Engineer: How does a small protein cover a broad, largely nonpolar surface while satisfying the backbone groups and charges scattered across it? That is the problem for a 77-residue minibinder at this site on a Streptococcus tRNA and rRNA cytosine-C5-methylase.

The target sequence is: MIVLDAPCSGEGMFRKQPDATQYWSEDYPSQCAALQKDILKAAIPMLKKGSELIYSTCTWSPEENEEIVSWLLEEYDFELIPIAHINGMSDGIGFPETARMYSHHFRGEGQFIAHFRYNGESKIGKAKTVRSNLTLEQKSLWEDFMVHHLNVKLTGTLQTFGEQLYLLPEGLPDMSKLKIARNGLHLGTFKKKRFEPSFALGLALKPSQVKATVSISDIEFEHYARGETISLVGNLSNGWYQVLAKGNGLGFAKVTGNILKNYFPKGLRFK

The starting binder is: VIRLFDDNILYVILIDDDGNRLYAETEIDDDDPKPTRVLAVPVFYIDDDGRVNYDIAILLYEKDTRDVYLVGLIIQN

A model of the two together, with the target as the first chain:
Amino acid sequence: MIVLDAPCSGEGMFRKQPDATQYWSEDYPSQCAALQKDILKAAIPMLKKGSELIYSTCTWSPEENEEIVSWLLEEYDFELIPIAHINGMSDGIGFPETARMYSHHFRGEGQFIAHFRYNGESKIGKAKTVRSNLTLEQKSLWEDFMVHHLNVKLTGTLQTFGEQLYLLPEGLPDMSKLKIARNGLHLGTFKKKRFEPSFALGLALKPSQVKATVSISDIEFEHYARGETISLVGNLSNGWYQVLAKGNGLGFAKVTGNILKNYFPKGLRFK
Amino acid sequence: VIRLFDDNILYVILIDDDGNRLYAETEIDDDDPKPTRVLAVPVFYIDDDGRVNYDIAILLYEKDTRDVYLVGLIIQN
């Protein structure tokens, strides 16, 4: 359980409070609640018994908060898990298990949090069995990468989409009803007679699970996150390394001649 | 970190209480004229035993500002 690094309009990084276009429509909270219900209806059949739902909003509208809670409890076999209140938290309206926070100084803007456990029966019992579509060469390239670079054997179903390799969790349900979904963890790309690991893989692996890692300083990270190469100190062998900043994985990158080539995703780069 | 960039690629990076790093990269369809959308995005992580697992992030997207908010997380135990 825990939402981390969720963007919030109150973070202040880009502080144009939407000026005065309080195009606060009287039906905006109801529209948002209806959209949230539709997505929840599509996602809940994928739950196993014991799955948890964290539901959070940046509004104090009951239509998006307590009414969604009530609807979930009425329509599905959820139970509320009490949220421990810290200073400045209040109970949700009619639901003491939930919490309201007035973000940033605890005034004016609200945040609502509810925590549920699903106690219903799993509806995934007939999940479609997905089979690997890798060629023998692709399978060999992936196995060689695992043996030489990882301290752990990754398990799941291997699938390609074009040249891209994905690892699907076991029993993954049909996600066609979810909007904008790609199944599985992206492991990397098959190139001519080689495999290149992805940013996603290098983010997801714990440093203890990787044989070759390289740590970069905060200053080096700022340059790396802008798309720059990093000149490394030492005598590093050529090859793929997990990049670490403050012990956290930042993807994989190739080292050649003590130069860390940049593989930070273009979409995440600092400007 | 949840960011939508100029190429309409949405990046979702979350860290849970156990230190698992959850990741998704997905495209948002900009043809939808609705000013507000709710999206369900699977996010994937690797546990200590090397198994790939997933959770589902529920996101609110505001088209005019291109802001994305996390409004729910379904944790598969």

Analyst: The structures and binding changes here are all computational predictions, not observations.

Engineer: Binder Arg51, in strand 5, only grazes target Thr155. Is the Arg51Lys mutant predicted to bind worse than the start?

Analyst: No, they're comparable, so the start remains the working design. Lysine also grazes Thr155, and keeping the charge at so marginal a contact probably changes little.

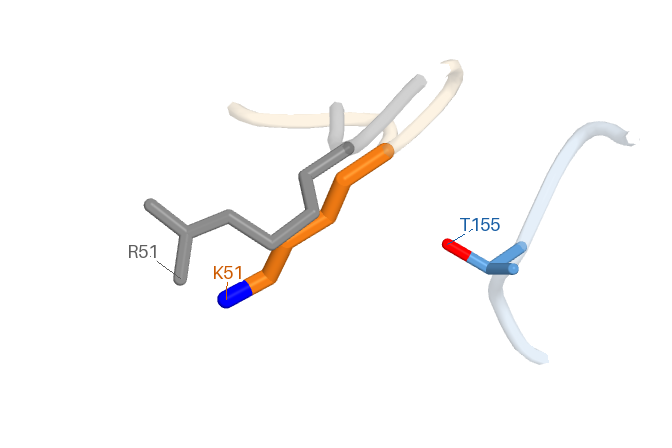
Arg51Lys beside target Thr155, with the old side chain gray, the new one orange and target residues blue. Throughout, dashed lines are the polar contacts of just the one model drawn; a bond that most other predictions lack is treated as absent in the text.

Engineer: Binder Arg21, in strand 3, rests against target Leu203 and Asn248, hydrogen bonding to the latter. Is Arg21Thr a stronger or weaker binder?

Analyst: Stronger, by prediction, and it becomes the working design. Threonine keeps only the Leu203 contact, while binder Pro42 and Leu73 gain contacts with target Ile180 and Val3, respectively. A short, beta-branched residue may suit this strand well enough to outweigh the lost hydrogen bond.

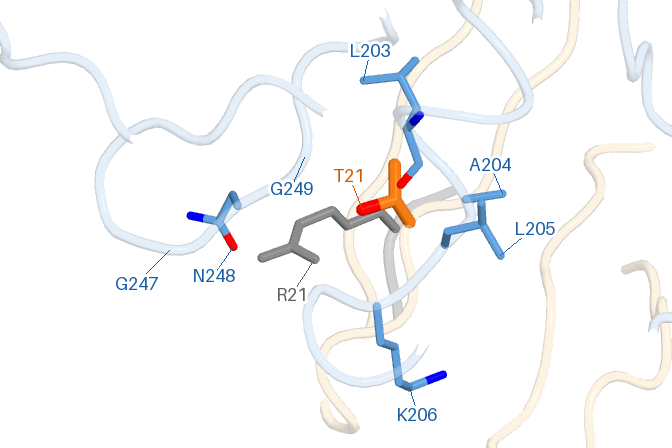
Arg21Thr with target Leu203, Lys206 and Asn248.

Engineer: Binder Gly50, in strand 5, makes a backbone hydrogen bond with target Thr155. Does Gly50Ser bind more tightly or more loosely?

Analyst: Neither; it is expected to bind about as well, so glycine stays. Serine keeps that bond and touches target Leu154, but nearby hydrogen bonds to target Lys206 and Gln209 disappear, possibly cancelling any gain.

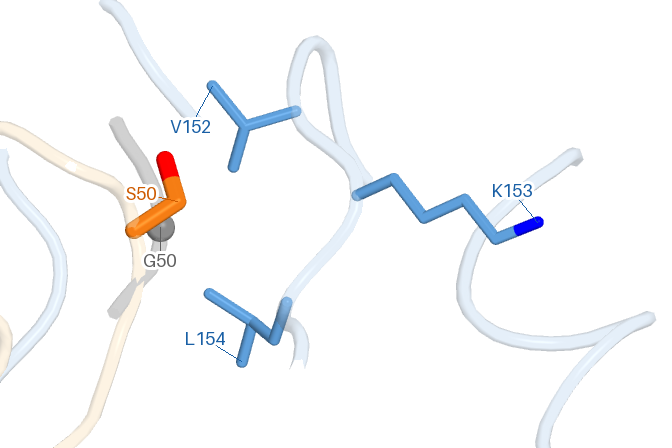
Gly50Ser near target Val152, Lys153 and Leu154.

Engineer: Binder Phe44, in strand 4, nestles against target Pro169, Asn183, Gly184 and Leu185. Where does Phe44Thr fall: stronger binder, weaker binder or no change?

Analyst: Weaker binder, as modelled. Threonine retains Gly184 and Leu185 but loses Pro169 and Asn183. It is probably too small to fill the space the ring occupies.

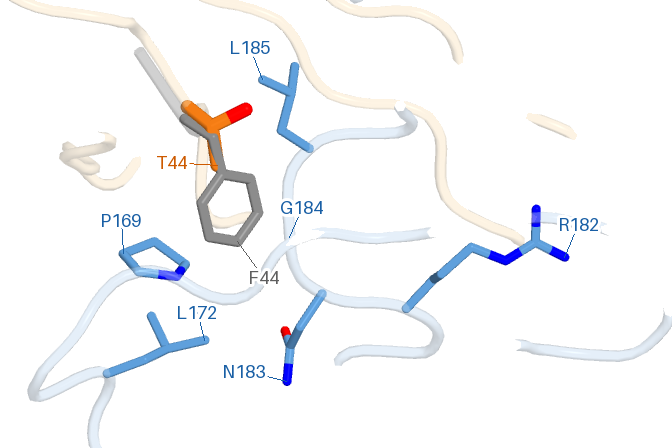
Phe44Thr among target Pro169, Asn183, Gly184 and Leu185.

Engineer: Phe44Glu replaces the same ring in the working design. Briefly, what happens to binding?

Analyst: The edit greatly impairs predicted binding. Glutamate keeps the same partners as threonine, so the larger penalty likely comes from putting a charge in mostly nonpolar surroundings. Phenylalanine stays.

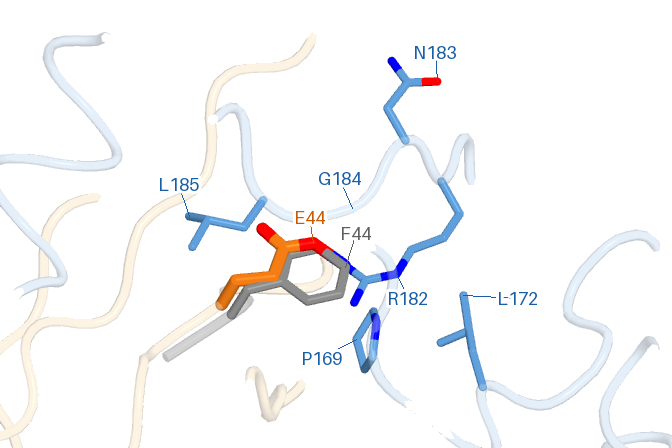
Phe44Glu among target Pro169, Asn183, Gly184 and Leu185.

Engineer: Binder Val1 opens strand 1 and brushes target Leu268. Does Val1Lys strengthen or weaken the complex?

Analyst: It weakens the modelled complex and is dropped. Lysine finds no lasting partner, and the losses elsewhere include binder Tyr11 against target Pro265. The added charge may unsettle this edge, though valine's faint contact explains little.

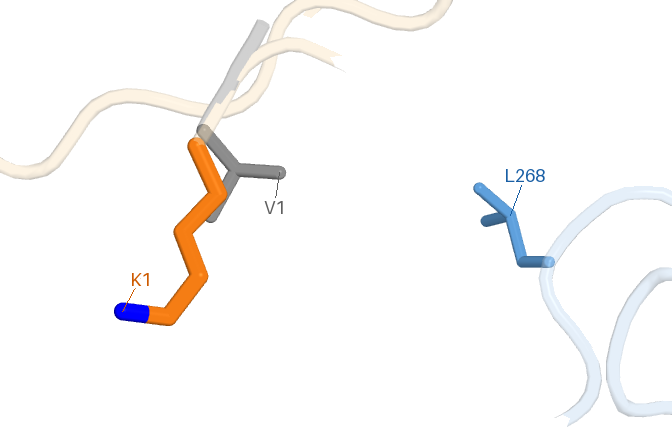
Val1Lys beside target Leu268.

Engineer: Binder Arg3, also in strand 1, lies against target Leu268 and hydrogen bonds to the backbone of target Arg269. Is Arg3Asp worse at binding than the working design?

Analyst: Yes, it is predicted to be worse, so arginine stays. Aspartate makes no steady contact, and the binder shifts on the target. Its short side chain cannot donate that hydrogen bond, which plausibly removes an anchor.

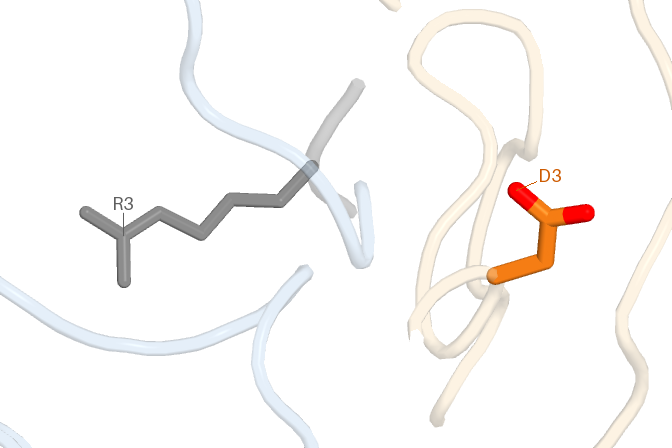
Arg3Asp with the old binder laid onto the new pose and no target residue near enough to draw.

Engineer: Binder Ile46, in strand 4, touches target Leu154, Leu185, Ala204 and Leu205, and its backbone hydrogen bonds to target Lys206. Is Ile46Val stronger or weaker?

Analyst: Neither; computed binding is about on par, and isoleucine stays. Valine loses the packing but keeps the backbone bond, suggesting that the full side chain is not essential.

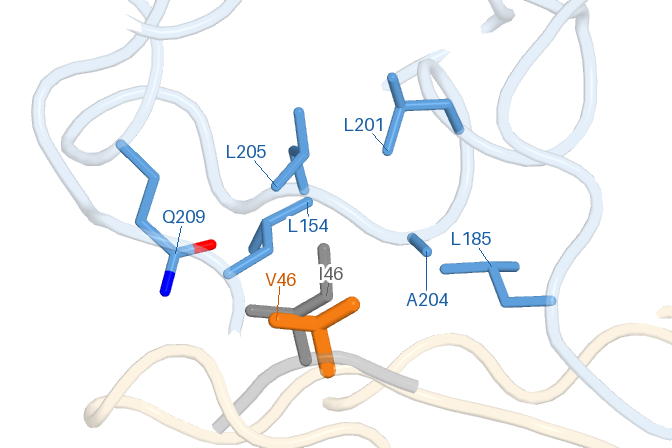
Ile46Val amid target Leu154, Leu185, Ala204 and Leu205.

Engineer: Binder Thr26, in strand 3, leans on target Ala181. Does Thr26Val bind more tightly or more loosely?

Analyst: It is predicted to bind about as well and is not kept. Valine only skims target Lys179 and Ala181. The two side chains have similar shapes, so the hydroxyl seems to matter little.

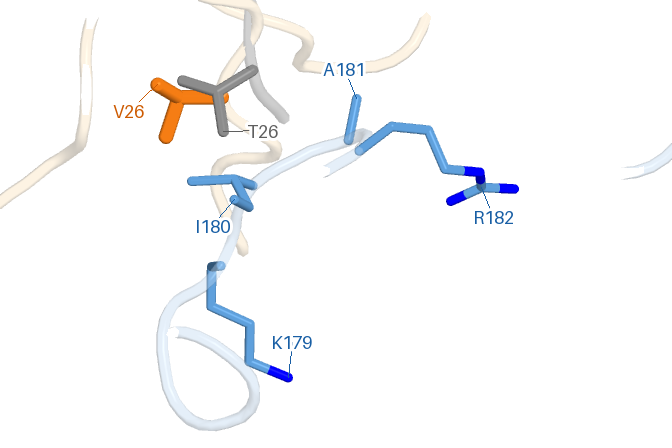
Thr26Val near target Lys179, Ile180 and Ala181.

Engineer: Binder Tyr69, in strand 6, has no persistent target contact. Is Tyr69Phe stronger, weaker or unchanged?

Analyst: Unchanged in the prediction, so tyrosine stays. Phenylalanine does not engage the target either, which probably explains why the hydroxyl is dispensable.

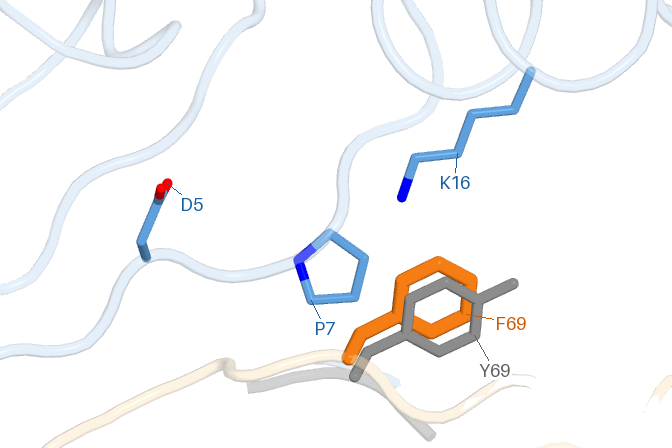
Tyr69Phe with target Asp5, Pro7 and Lys16.

Engineer: Binder Leu73, in strand 6, touches target Met1 and Val3 and shares a backbone hydrogen bond with target Ile54. Briefly, Leu73Val and binding?

Analyst: No clear predicted effect, and leucine stays. Valine loses that packing, and its backbone pairs with target Val3 instead. Backbone pairing may count for more here than side-chain reach.

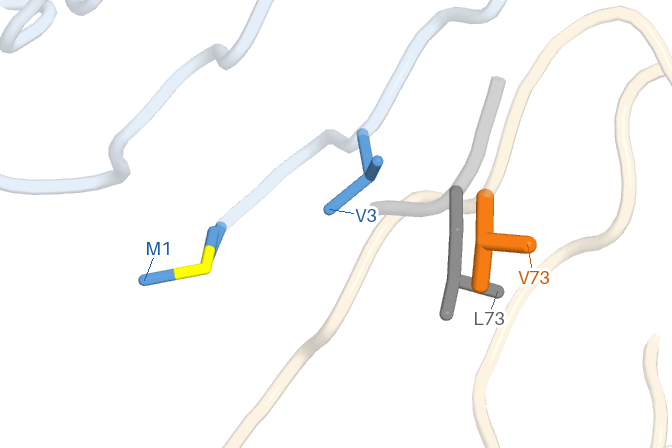
Leu73Val beside target Met1 and Val3.

Engineer: Binder Tyr54, in strand 5, lies across target Pro169, Leu172, Pro173 and Met175. Does Tyr54Lys strengthen or weaken the complex?

Analyst: It is predicted to weaken it, so tyrosine stays. Lysine holds Leu172 and Pro173 but loses Pro169 and Met175. A thin, charged chain probably covers this nonpolar loop less well than a ring.

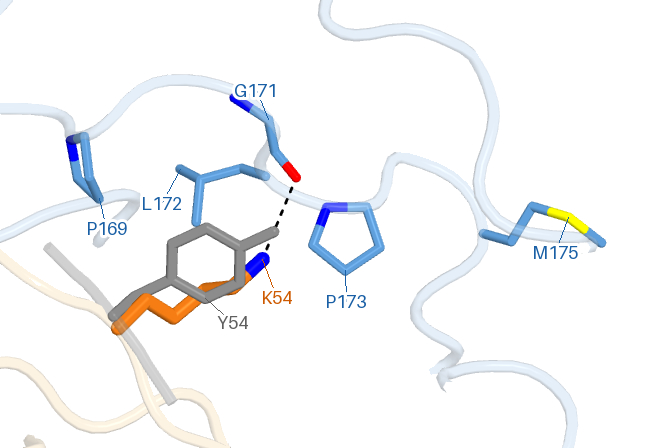
Tyr54Lys against target Pro169, Leu172, Pro173 and Met175.

Engineer: Binder Phe5, in strand 1, sits against target Gly267. Is Phe5Asp worse at binding?

Analyst: No, it is predicted to be better, and the working design becomes Phe5Asp/Arg21Thr. Aspartate still touches Gly267. Binder strand 6 also trades contacts, gaining target Ile2 and Leu4 while losing contacts with Met1 and Val3. The negative charge might suit the stretch around target Arg269, but no salt bridge appears, so the cause is uncertain.

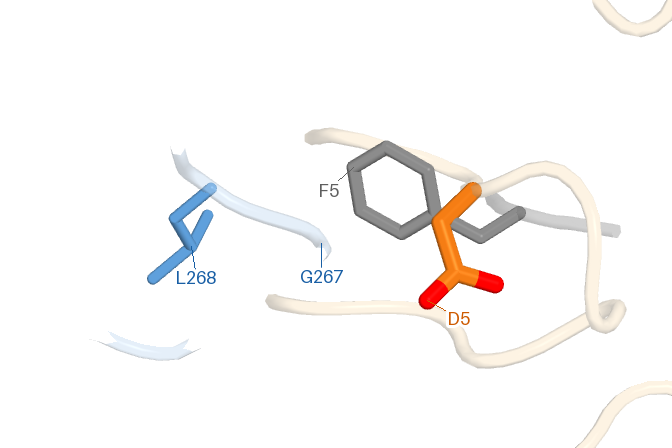
Phe5Asp beside target Gly267 and Leu268.

Engineer: In this working design, binder Arg51 still just grazes target Thr155. Is Arg51Lys stronger or weaker here?

Analyst: Neither; modelled binding is again on par, and arginine stays. Lysine keeps the faint contact, while gains and losses elsewhere seem to balance.

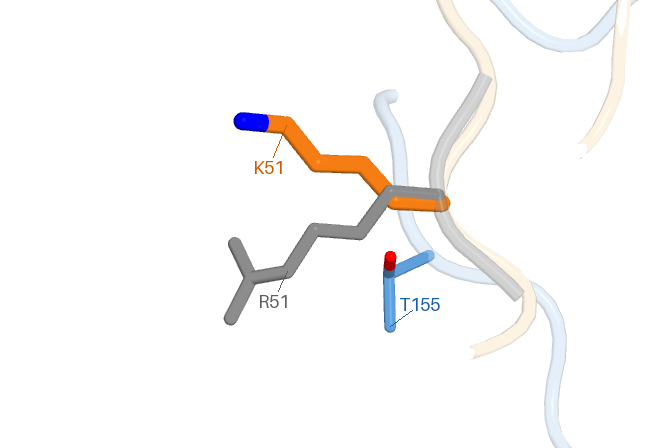
Arg51Lys beside target Thr155.

Engineer: Binder Val1 now has no steady hold on the target. Does Val1Met bind more tightly or more loosely?

Analyst: It is expected to bind about as well and is not kept. Methionine reaches target Leu268, apparently for little gain at the chain's end. Unlike lysine earlier, it adds no charge, which may be why it is tolerated.

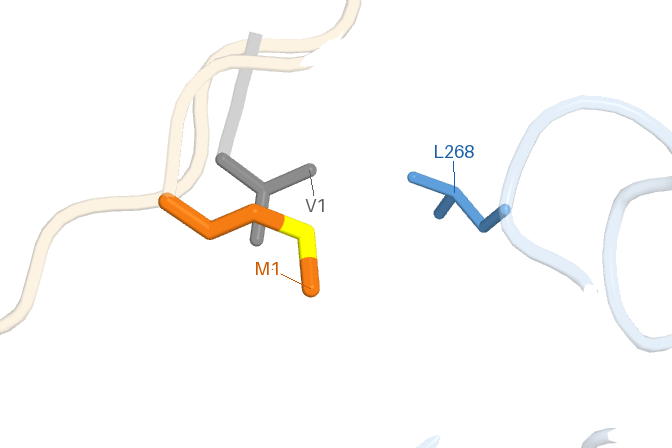
Val1Met beside target Leu268.

Engineer: Binder Val38, in strand 4, meets Ile39 on a target helix. Where does Val38Met fall: stronger, weaker or no change?

Analyst: No change in computed binding, so valine stays. Methionine keeps Ile39 and adds target Leu35 and Gln36. The cost of ordering a flexible side chain may offset the wider contact.

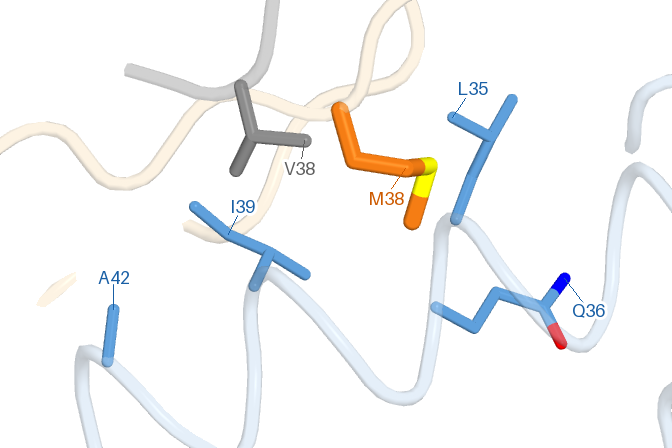
Val38Met with target Leu35, Gln36 and Ile39.

Engineer: Which design ranks best overall?

Analyst: Phe5Asp/Arg21Thr, which is predicted to bind far better than the start, with a confidently modelled interface.

Its sequence is: VIRLDDDNILYVILIDDDGNTLYAETEIDDDDPKPTRVLAVPVFYIDDDGRVNYDIAILLYEKDTRDVYLVGLIIQN

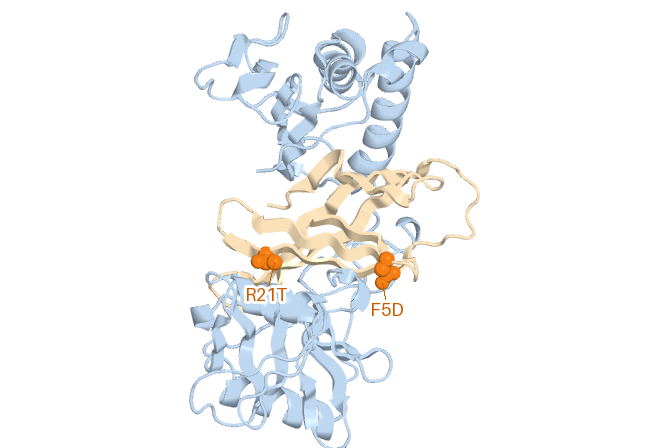
The whole complex, with the target pale blue, the binder pale orange and the Phe5Asp/Arg21Thr side chains as orange spheres.

Engineer: What does this target want from a binder?

Analyst: The predictions favor aromatic rings at binder positions 44 and 54, covering the nonpolar surface around target Pro169, Met175 and Leu185. They also favor arginine at binder position 3, reaching the target backbone near Leu268, aspartate over phenylalanine at 5, and threonine over arginine at 21. Binder Tyr11, Tyr23, Val52 and Ile74 add packing, and binder Asp48 forms a salt bridge with target Lys206, though no mutant tests these.

The predictions disfavor a small polar residue or especially an acid at binder position 44, lysine at 54 or 1, and aspartate at 3. Conservative edits at 26, 46, 51, 69 and 73 are tolerated, while extra contact from positions 1, 38 or 50 brings no clear predicted gain.